# A nanobody against a putative isomerase from Acidobacteriaceae

The surface this nanobody covers has two parts: the N-terminal helix of the target, a putative isomerase from Acidobacteriaceae, and a neighboring stretch of β-strand. CDR1, CDR2 and framework residues gather around the helix, while CDR3 reaches along the strand. All structures and outcomes here come from computer prediction, and none has been confirmed by experiment.

Target sequence: MTNLEALHVYRRYVETWKPISDAQRKSILSEVFDENVEYLVPEYVGGTSAAIEDMERFQKQYPGAHFDIENVSTHHAVALFKWVLILPEGKVTVKGHDCIRFSPAGKIESLLTFGPASPKS

Starting nanobody: QVQLVESGGGSVQAGGSLRLSCAASGTTFRIIDMGWFRQAPGKEREGVAALNFASGKTYYADSVKGRFTVSLDNAKNTVYLQMNSLKPEDTALYYCAAVANDSYYFDYDNNKLYWGQGTQVTVSA

Co-folded model of the target and the binder:
């Protein structure tokens, strides 16, 4: 898997963190998440429903914010992405990392998050 | 720092061909991947084609397989996209993307993502 191939799938996933409809979010996640996806972030553990719950809470807490992607590294079927949280006025606030394992079909079968951390570095 | 400059966009009739190019320049860097994304009006940017510089491995979106070909001039740090049998749904702003590292050792936080400014492709029915 190339870095830009992994990036394409991850960018689709990142879209689900925007204020889109529930139908749009579920449609994108069915495209990019493996049926048995493992979603492991600091406050959530589970599958697709845990990820949706996390996204819904984010949208309430940070209206108009989005994530952008600074770095991508891949080896085998694993990718490490560095994301940044961008406020509506364009200010970068916090950064973090998602470690992703891809299935043989190229879907996200596990997503592990570390962060956020201050963008001072 | 890497700068990416796209060229070769334009308008063509359905069934026509275009060739895009993207040149990478800047201070000390090693290109790992280069490729193409596109964004149609009202849609999100999507992957089109990519090439790994070391392995030569390529990726194509299903919608362009058999019609588009990505190729590399390694000496010039330039990637090309040959677009044949163009369809109206290929109309988009086409962006060059690169993953590049300016380090001589593994440093995954230095595998940075770079974008060009985009070149417009318009395909009329």
């Amino acid at each position: 898997m190339t870095n830009l191939e992994a990036l394409h799938v991850y960018r689709r996933y990142v879209e689900t963190w925007k204020p889109i409809s529930d139908a749009q979010r579920k449609s994108i996640l069915s495209e990019v998440f493996d049926e048995n996806v493992e979603y492991l972030v600091p406050e959530y553990v589970g599958g697709t429903s845990a990820a949706i719950e996390d996204m819904e809470r984010f949208q309430k807490q940070y209206p108009g914010a989005h994530f952008d992607i600074e770095n991508v590294s891949t080896h085998h079927a694993v990718a490490l992405f560095k994301w940044v949280l961008i406020l509506p006025e364009g200010k970068v606030t916090v950064k973090g990392h998602d470690c992703i394992r891809f299935s043989p079909a190229g879907k996200i079968e596990s997503l592990l998050t570390f962060g956020p951390a201050s963008p001072k570095s | 720092q890497v700068q990416l400059v796209e060229s070769g966009g334009g308008s063509v009739q359905a069934g026509g061909s275009l060739r895009l190019s993207c040149a990478a320049s800047g201070t000390t860097f090693r290109i790992i991947d280069m490729g193409w994304f596109r964004q149609a009006p009202g849609k999100e940017r999507e992957g089109v084609a990519a090439l790994n510089f070391a392995s030569g491995k390529t990726y194509y979106a299903d919608s362009v397989k058999g019609r588009f070909t990505v190729s590399l001039d390694n000496a010039k740090n330039t990637v090309y996209l040959q677009m044949n049998s163009l369809k109206p749904e290929d109309t988009a702003l086409y962006y060059c993307a690169a993953v590049a590292n300016d380090s001589y050792y593994f440093d995954y936080d230095n595998n940075k993502l770079y974008w060009g400014q985009g070149t417009q492709v318009t395909v009329s029915a």

Numbering runs sequentially along each chain, with no antibody scheme. Every swap is in the binder, and each trial builds on the running best and is compared with it.

## CDR1 and the start of the helix

Trial 1 changes glycine 35 to isoleucine, and the design scores far below the starting nanobody. Gly35 only grazes the target's Leu4, and with isoleucine the model cannot place the binder reliably. The likely reason is that the missing side chain leaves space that Leu4 needs.

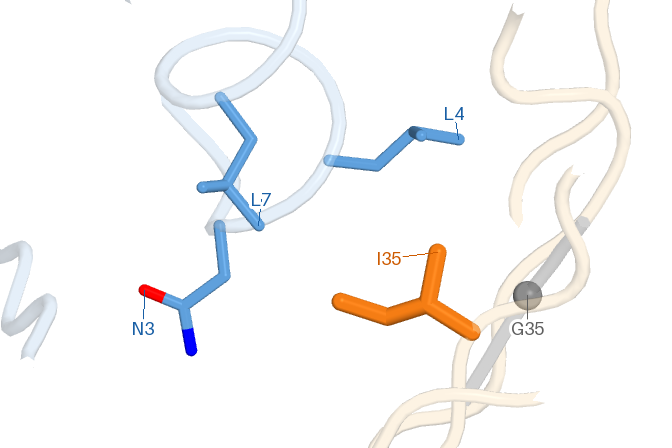
Glycine 35 to isoleucine near target Asn3, Leu4 and Leu7, with the old residue in gray, the new one in orange and the target in blue. The close-ups each come from a single predicted structure, whose polar contacts are dashed; some don't hold up in repeat predictions, and the text doesn't count them.

Trial 2 takes aspartate 33 to serine. Predicted binding is much weaker. Asp33 hydrogen-bonds to the backbone of target Asn3 and Leu4 and to the Asn3 side chain, whereas the serine variant finds no convincing position. A helix's first turn exposes backbone NH groups that suit a carboxylate, and serine probably lacks the reach and charge to engage them.

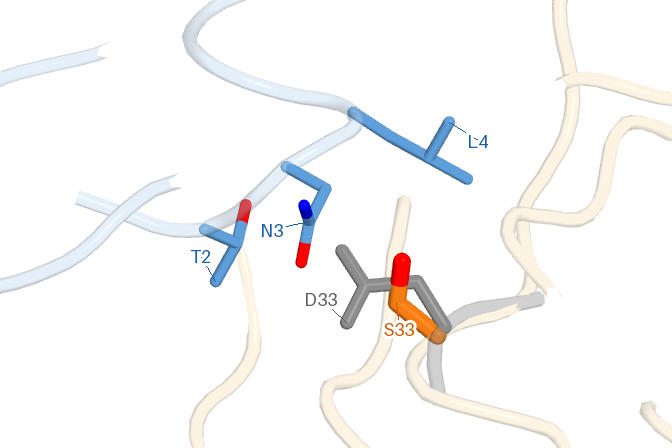
Aspartate 33 to serine beside target Thr2, Asn3 and Leu4.

## CDR3 along the strand

Trial 3 pairs phenylalanine 106 to proline with aspartate 109 to valine, and computed binding goes up. Position 106 has no consistent target contact before or after. Asp109 hydrogen-bonds to target His97 and, through its backbone, to Asn71; Val109 gives up both bonds and rests against Leu80. The nonpolar contact may help, or proline may stiffen the loop, but their effects cannot be separated. Both swaps enter the running best.

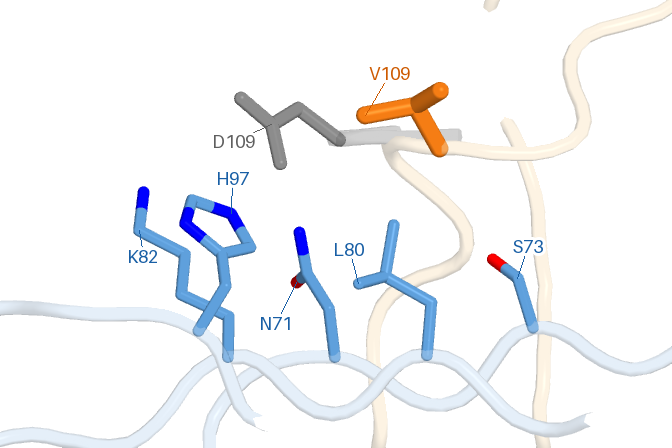
Aspartate 109 to valine with target Asn71, Ser73, Leu80, Lys82 and His97.

In trial 4, valine 99 to leucine comes with leucine 113 to glutamate. The pair scores far below the running best. Val99 sits against target Asn3, Leu4 and Val72, while Leu113 touches Leu7, Ile69 and Val72 and pairs its backbone with Glu70. The variant yields no dependable complex. Crowding at 99 or a charge among nonpolar neighbors at 113 could each be responsible.

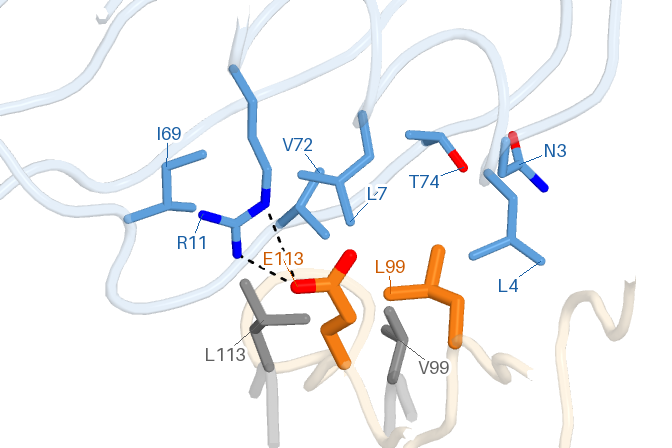
Leucine 113 to glutamate and valine 99 to leucine, with target residues including Leu4, Leu7, Ile69 and Val72.

With asparagine 110 to tyrosine in trial 5, computed binding drops sharply. Asn110 brushes target Asn71 and Ser73, tyrosine brushes only Asn71, and binder Leu113 loses touch with Ile69. These small changes hardly explain so large a fall, though asparagine may support the loop's shape.

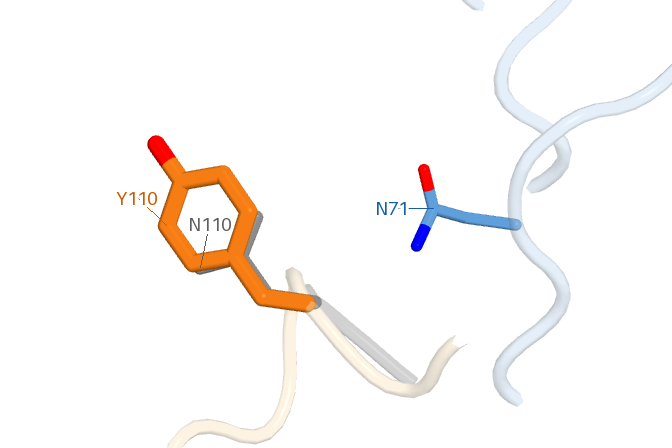
Asparagine 110 to tyrosine near target Asn71.

## CDR2 against the helix

Trial 6 turns alanine 50 to valine, and predicted binding is far weaker. Both residues touch target Leu4. However, binder Asp33 loses its bond to the Leu4 backbone, and binder Phe37 its contact with His8. The two extra methyl groups seem to push the helix out of its seat.

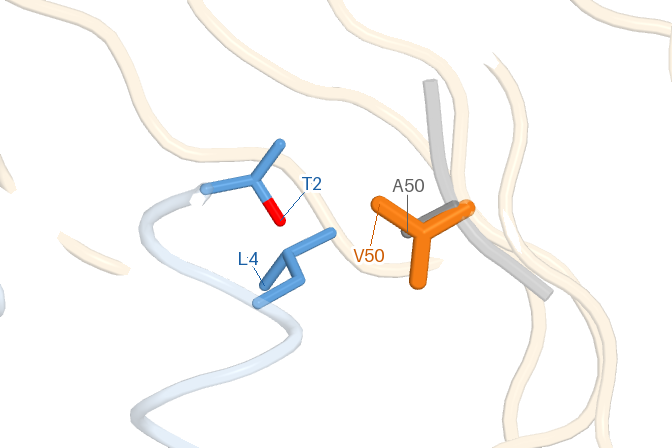
Alanine 50 to valine beside target Thr2 and Leu4.

## Polar contacts on both sides of the site

Trial 7, asparagine 111 to tyrosine, scores below the running best. Asn111 pairs its backbone with target Val72 and hydrogen-bonds to Ser73. Tyrosine keeps the pairing and lies against both residues, but drops the Ser73 bond. Binder Tyr108 also loses its bond to Ser73, and Leu113 its contact with Ile69, while Asp33 gains a contact with target Thr2. A small polar side chain appears to suit this spot better than a ring.

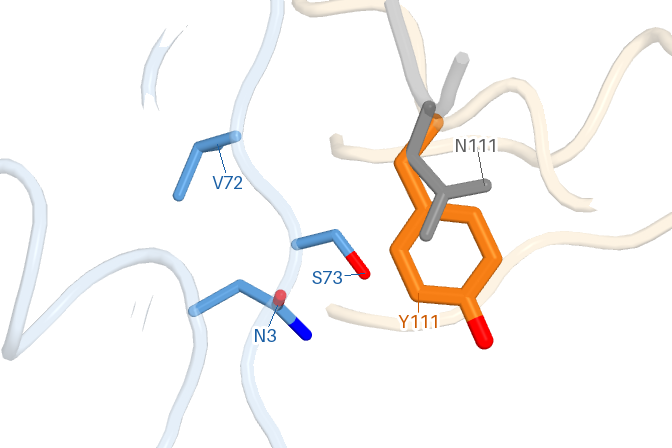
Asparagine 111 to tyrosine with target Asn3, Val72 and Ser73.

Trial 8 combines aspartate 33 to arginine with tyrosine 108 to glycine, and computed binding goes down steeply. The running best holds target Asn3 and Leu4 through Asp33, and Ser73 through the backbone of Tyr108; the variant has no trustworthy placement. A positive charge should be a poor match for the start of a helix, but glycine could also loosen CDR3, so the cause is unresolved.

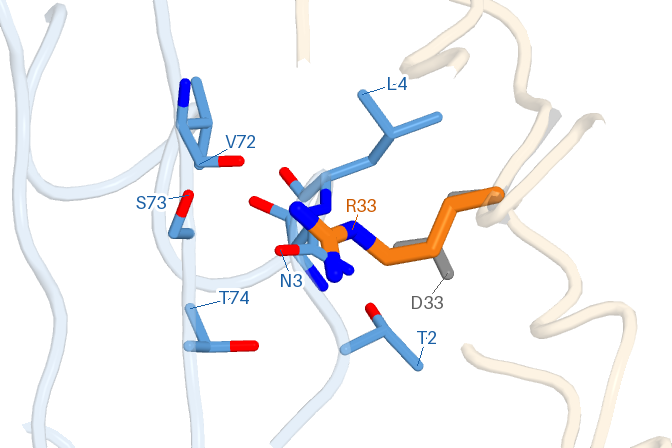
Aspartate 33 to arginine, overlaid on the earlier design's pose, with target residues including Thr2, Asn3 and Leu4.

After aspartate 107 to asparagine in trial 9, predicted binding is weaker. Neither residue makes a lasting contact with the target, so the contacts offer no explanation. The charge may matter within the loop itself.

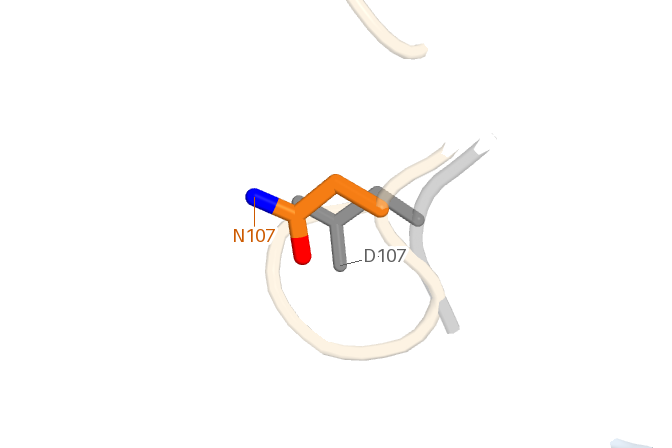
Aspartate 107 to asparagine, with no target residue close enough to be drawn.

## The two ends of CDR3

Trial 10 changes alanine 97 to glutamine, and the result scores below the running best. Ala97 touches target Leu4, whereas glutamine meets Leu7. Binder Tyr59 picks up a contact with Leu4, but Asp33 loses its contact with that residue and its bonds to the backbone of Asn3 and Leu4. As at position 50, added bulk seems to displace the helix.

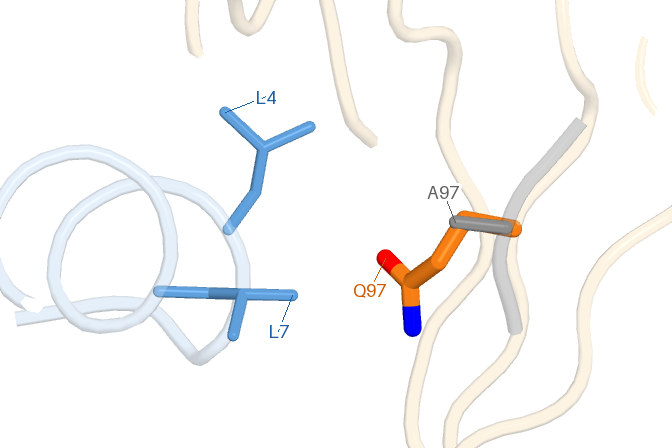
Alanine 97 to glutamine near target Leu4 and Leu7.

Trial 11 shortens leucine 113 to valine, and predicted binding is stronger. Valine keeps the contact with target Leu7 and the backbone pairing with Glu70, and trades Ile69 and Val72 for Asn71. Being β-branched, it favors an extended backbone, which may steady that pairing while remaining nonpolar beside Leu7. Val113 joins Pro106 and Val109 in the running best.

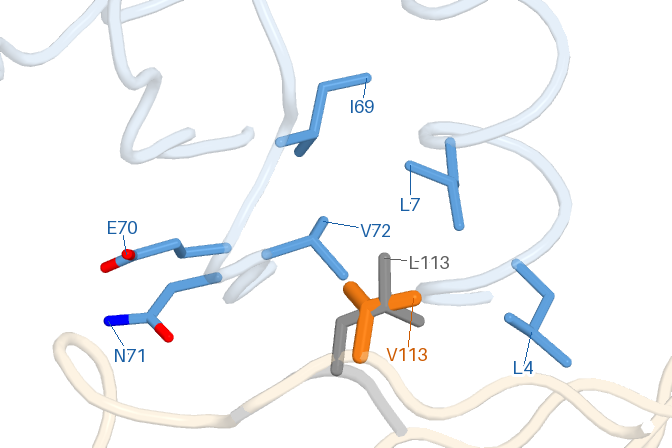
Leucine 113 to valine with target Leu4, Leu7 and Ile69 through Val72.

## The loop beside target Ser73

Computed binding goes down in trial 12, which takes tyrosine 108 to glutamate. The backbone bond from position 108 to target Ser73 survives. Next door, the backbone of binder Val109 switches its hydrogen bond from Ser73 to Asn71, suggesting a small shift of the loop.

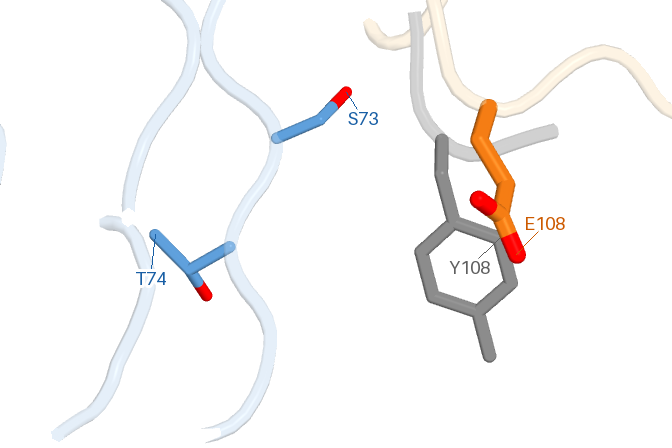
Tyrosine 108 to glutamate beside target Ser73 and Thr74.

Trial 13, tyrosine 108 to asparagine, scores about level with the running best, which keeps its tyrosine. Position 108 again holds its backbone bond to target Ser73, and binder Val109 again loses its own. That loss alone is therefore unlikely to explain the glutamate result. The ring looks dispensable, while a negative charge may be unwelcome.

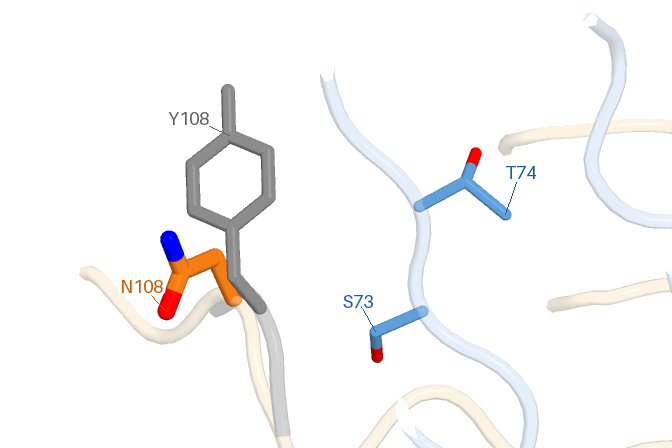
Tyrosine 108 to asparagine beside target Ser73 and Thr74.

## The first turn of the helix

Trial 14 changes aspartate 33 to valine. Predicted binding is much weaker, and the model settles on no reliable arrangement. Valine's side chain cannot accept hydrogen bonds, so it has no way to replace those that Asp33 makes with target Asn3 and Leu4.

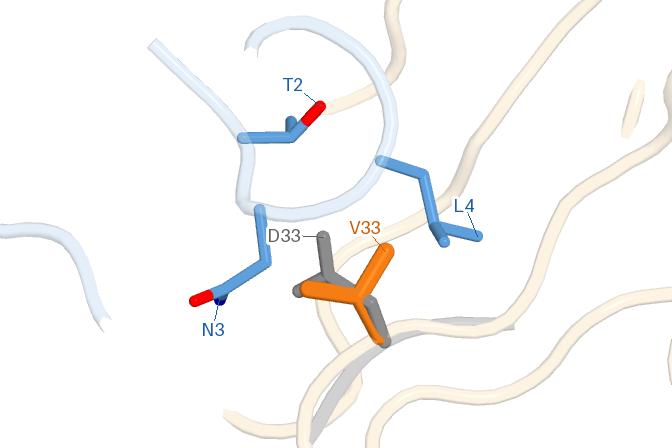
Aspartate 33 to valine, overlaid on the earlier design's pose, with target Thr2, Asn3 and Leu4.

Trial 15 lengthens aspartate 33 to glutamate, and the design scores above the running best. Glu33 retains the bonds to target Asn3 and Leu4 and adds a hydrogen bond and close contact with Thr2. Binder Lys57 now also touches Thr2, and Val113 reaches Val72. Given the serine and valine results, the carboxylate appears to be what matters, with the extra methylene letting it engage more of the helix tip. The swap is kept.

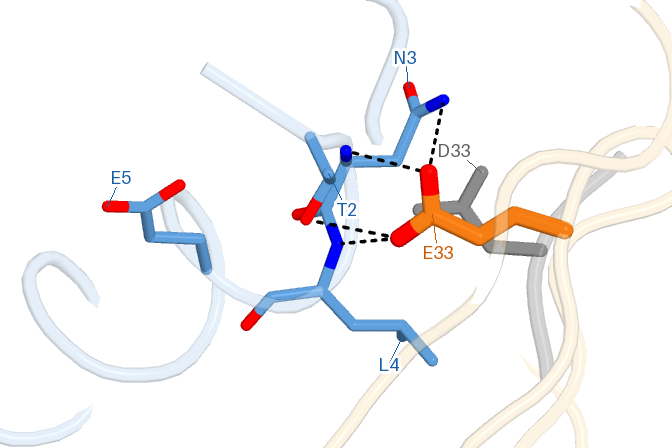
Aspartate 33 to glutamate with target Thr2, Asn3, Leu4 and Glu5.

## What this target wants from a binder

The overall best design carries Glu33, Pro106, Val109 and Val113. It scores far above the starting nanobody, and its interface is predicted with confidence.

Final nanobody: QVQLVESGGGSVQAGGSLRLSCAASGTTFRIIEMGWFRQAPGKEREGVAALNFASGKTYYADSVKGRFTVSLDNAKNTVYLQMNSLKPEDTALYYCAAVANDSYYPDYVNNKVYWGQGTQVTVSA

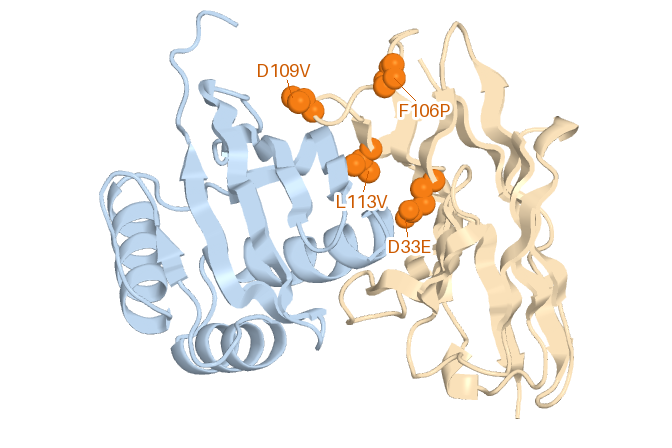
The whole final complex, with the target in pale blue, the binder in pale orange and the side chains that differ from the start as orange spheres.

At the helix, the predictions favor a carboxylate at binder position 33, preferably glutamate, facing target Thr2, Asn3 and Leu4. They also favor leaving room for Leu4 with small residues at Gly35, Ala50 and Ala97. Binder Phe37, Val99 and Trp115 supply nonpolar contacts along the helix, though none is varied on its own.

At the strand, they favor backbone pairing from binder 111 and 113 to target Val72 and Glu70, with asparagine at 111 bonding to Ser73 and a compact, nonpolar valine at 113. Val109 against target Leu80 is favored as a package with Pro106. Position 108 works through its backbone and accepts tyrosine or asparagine.

The changes to avoid, by these predictions, are added bulk around target Leu4, loss of the acid at binder 33 or 107, tyrosine at 110 or 111, and glutamate at 108.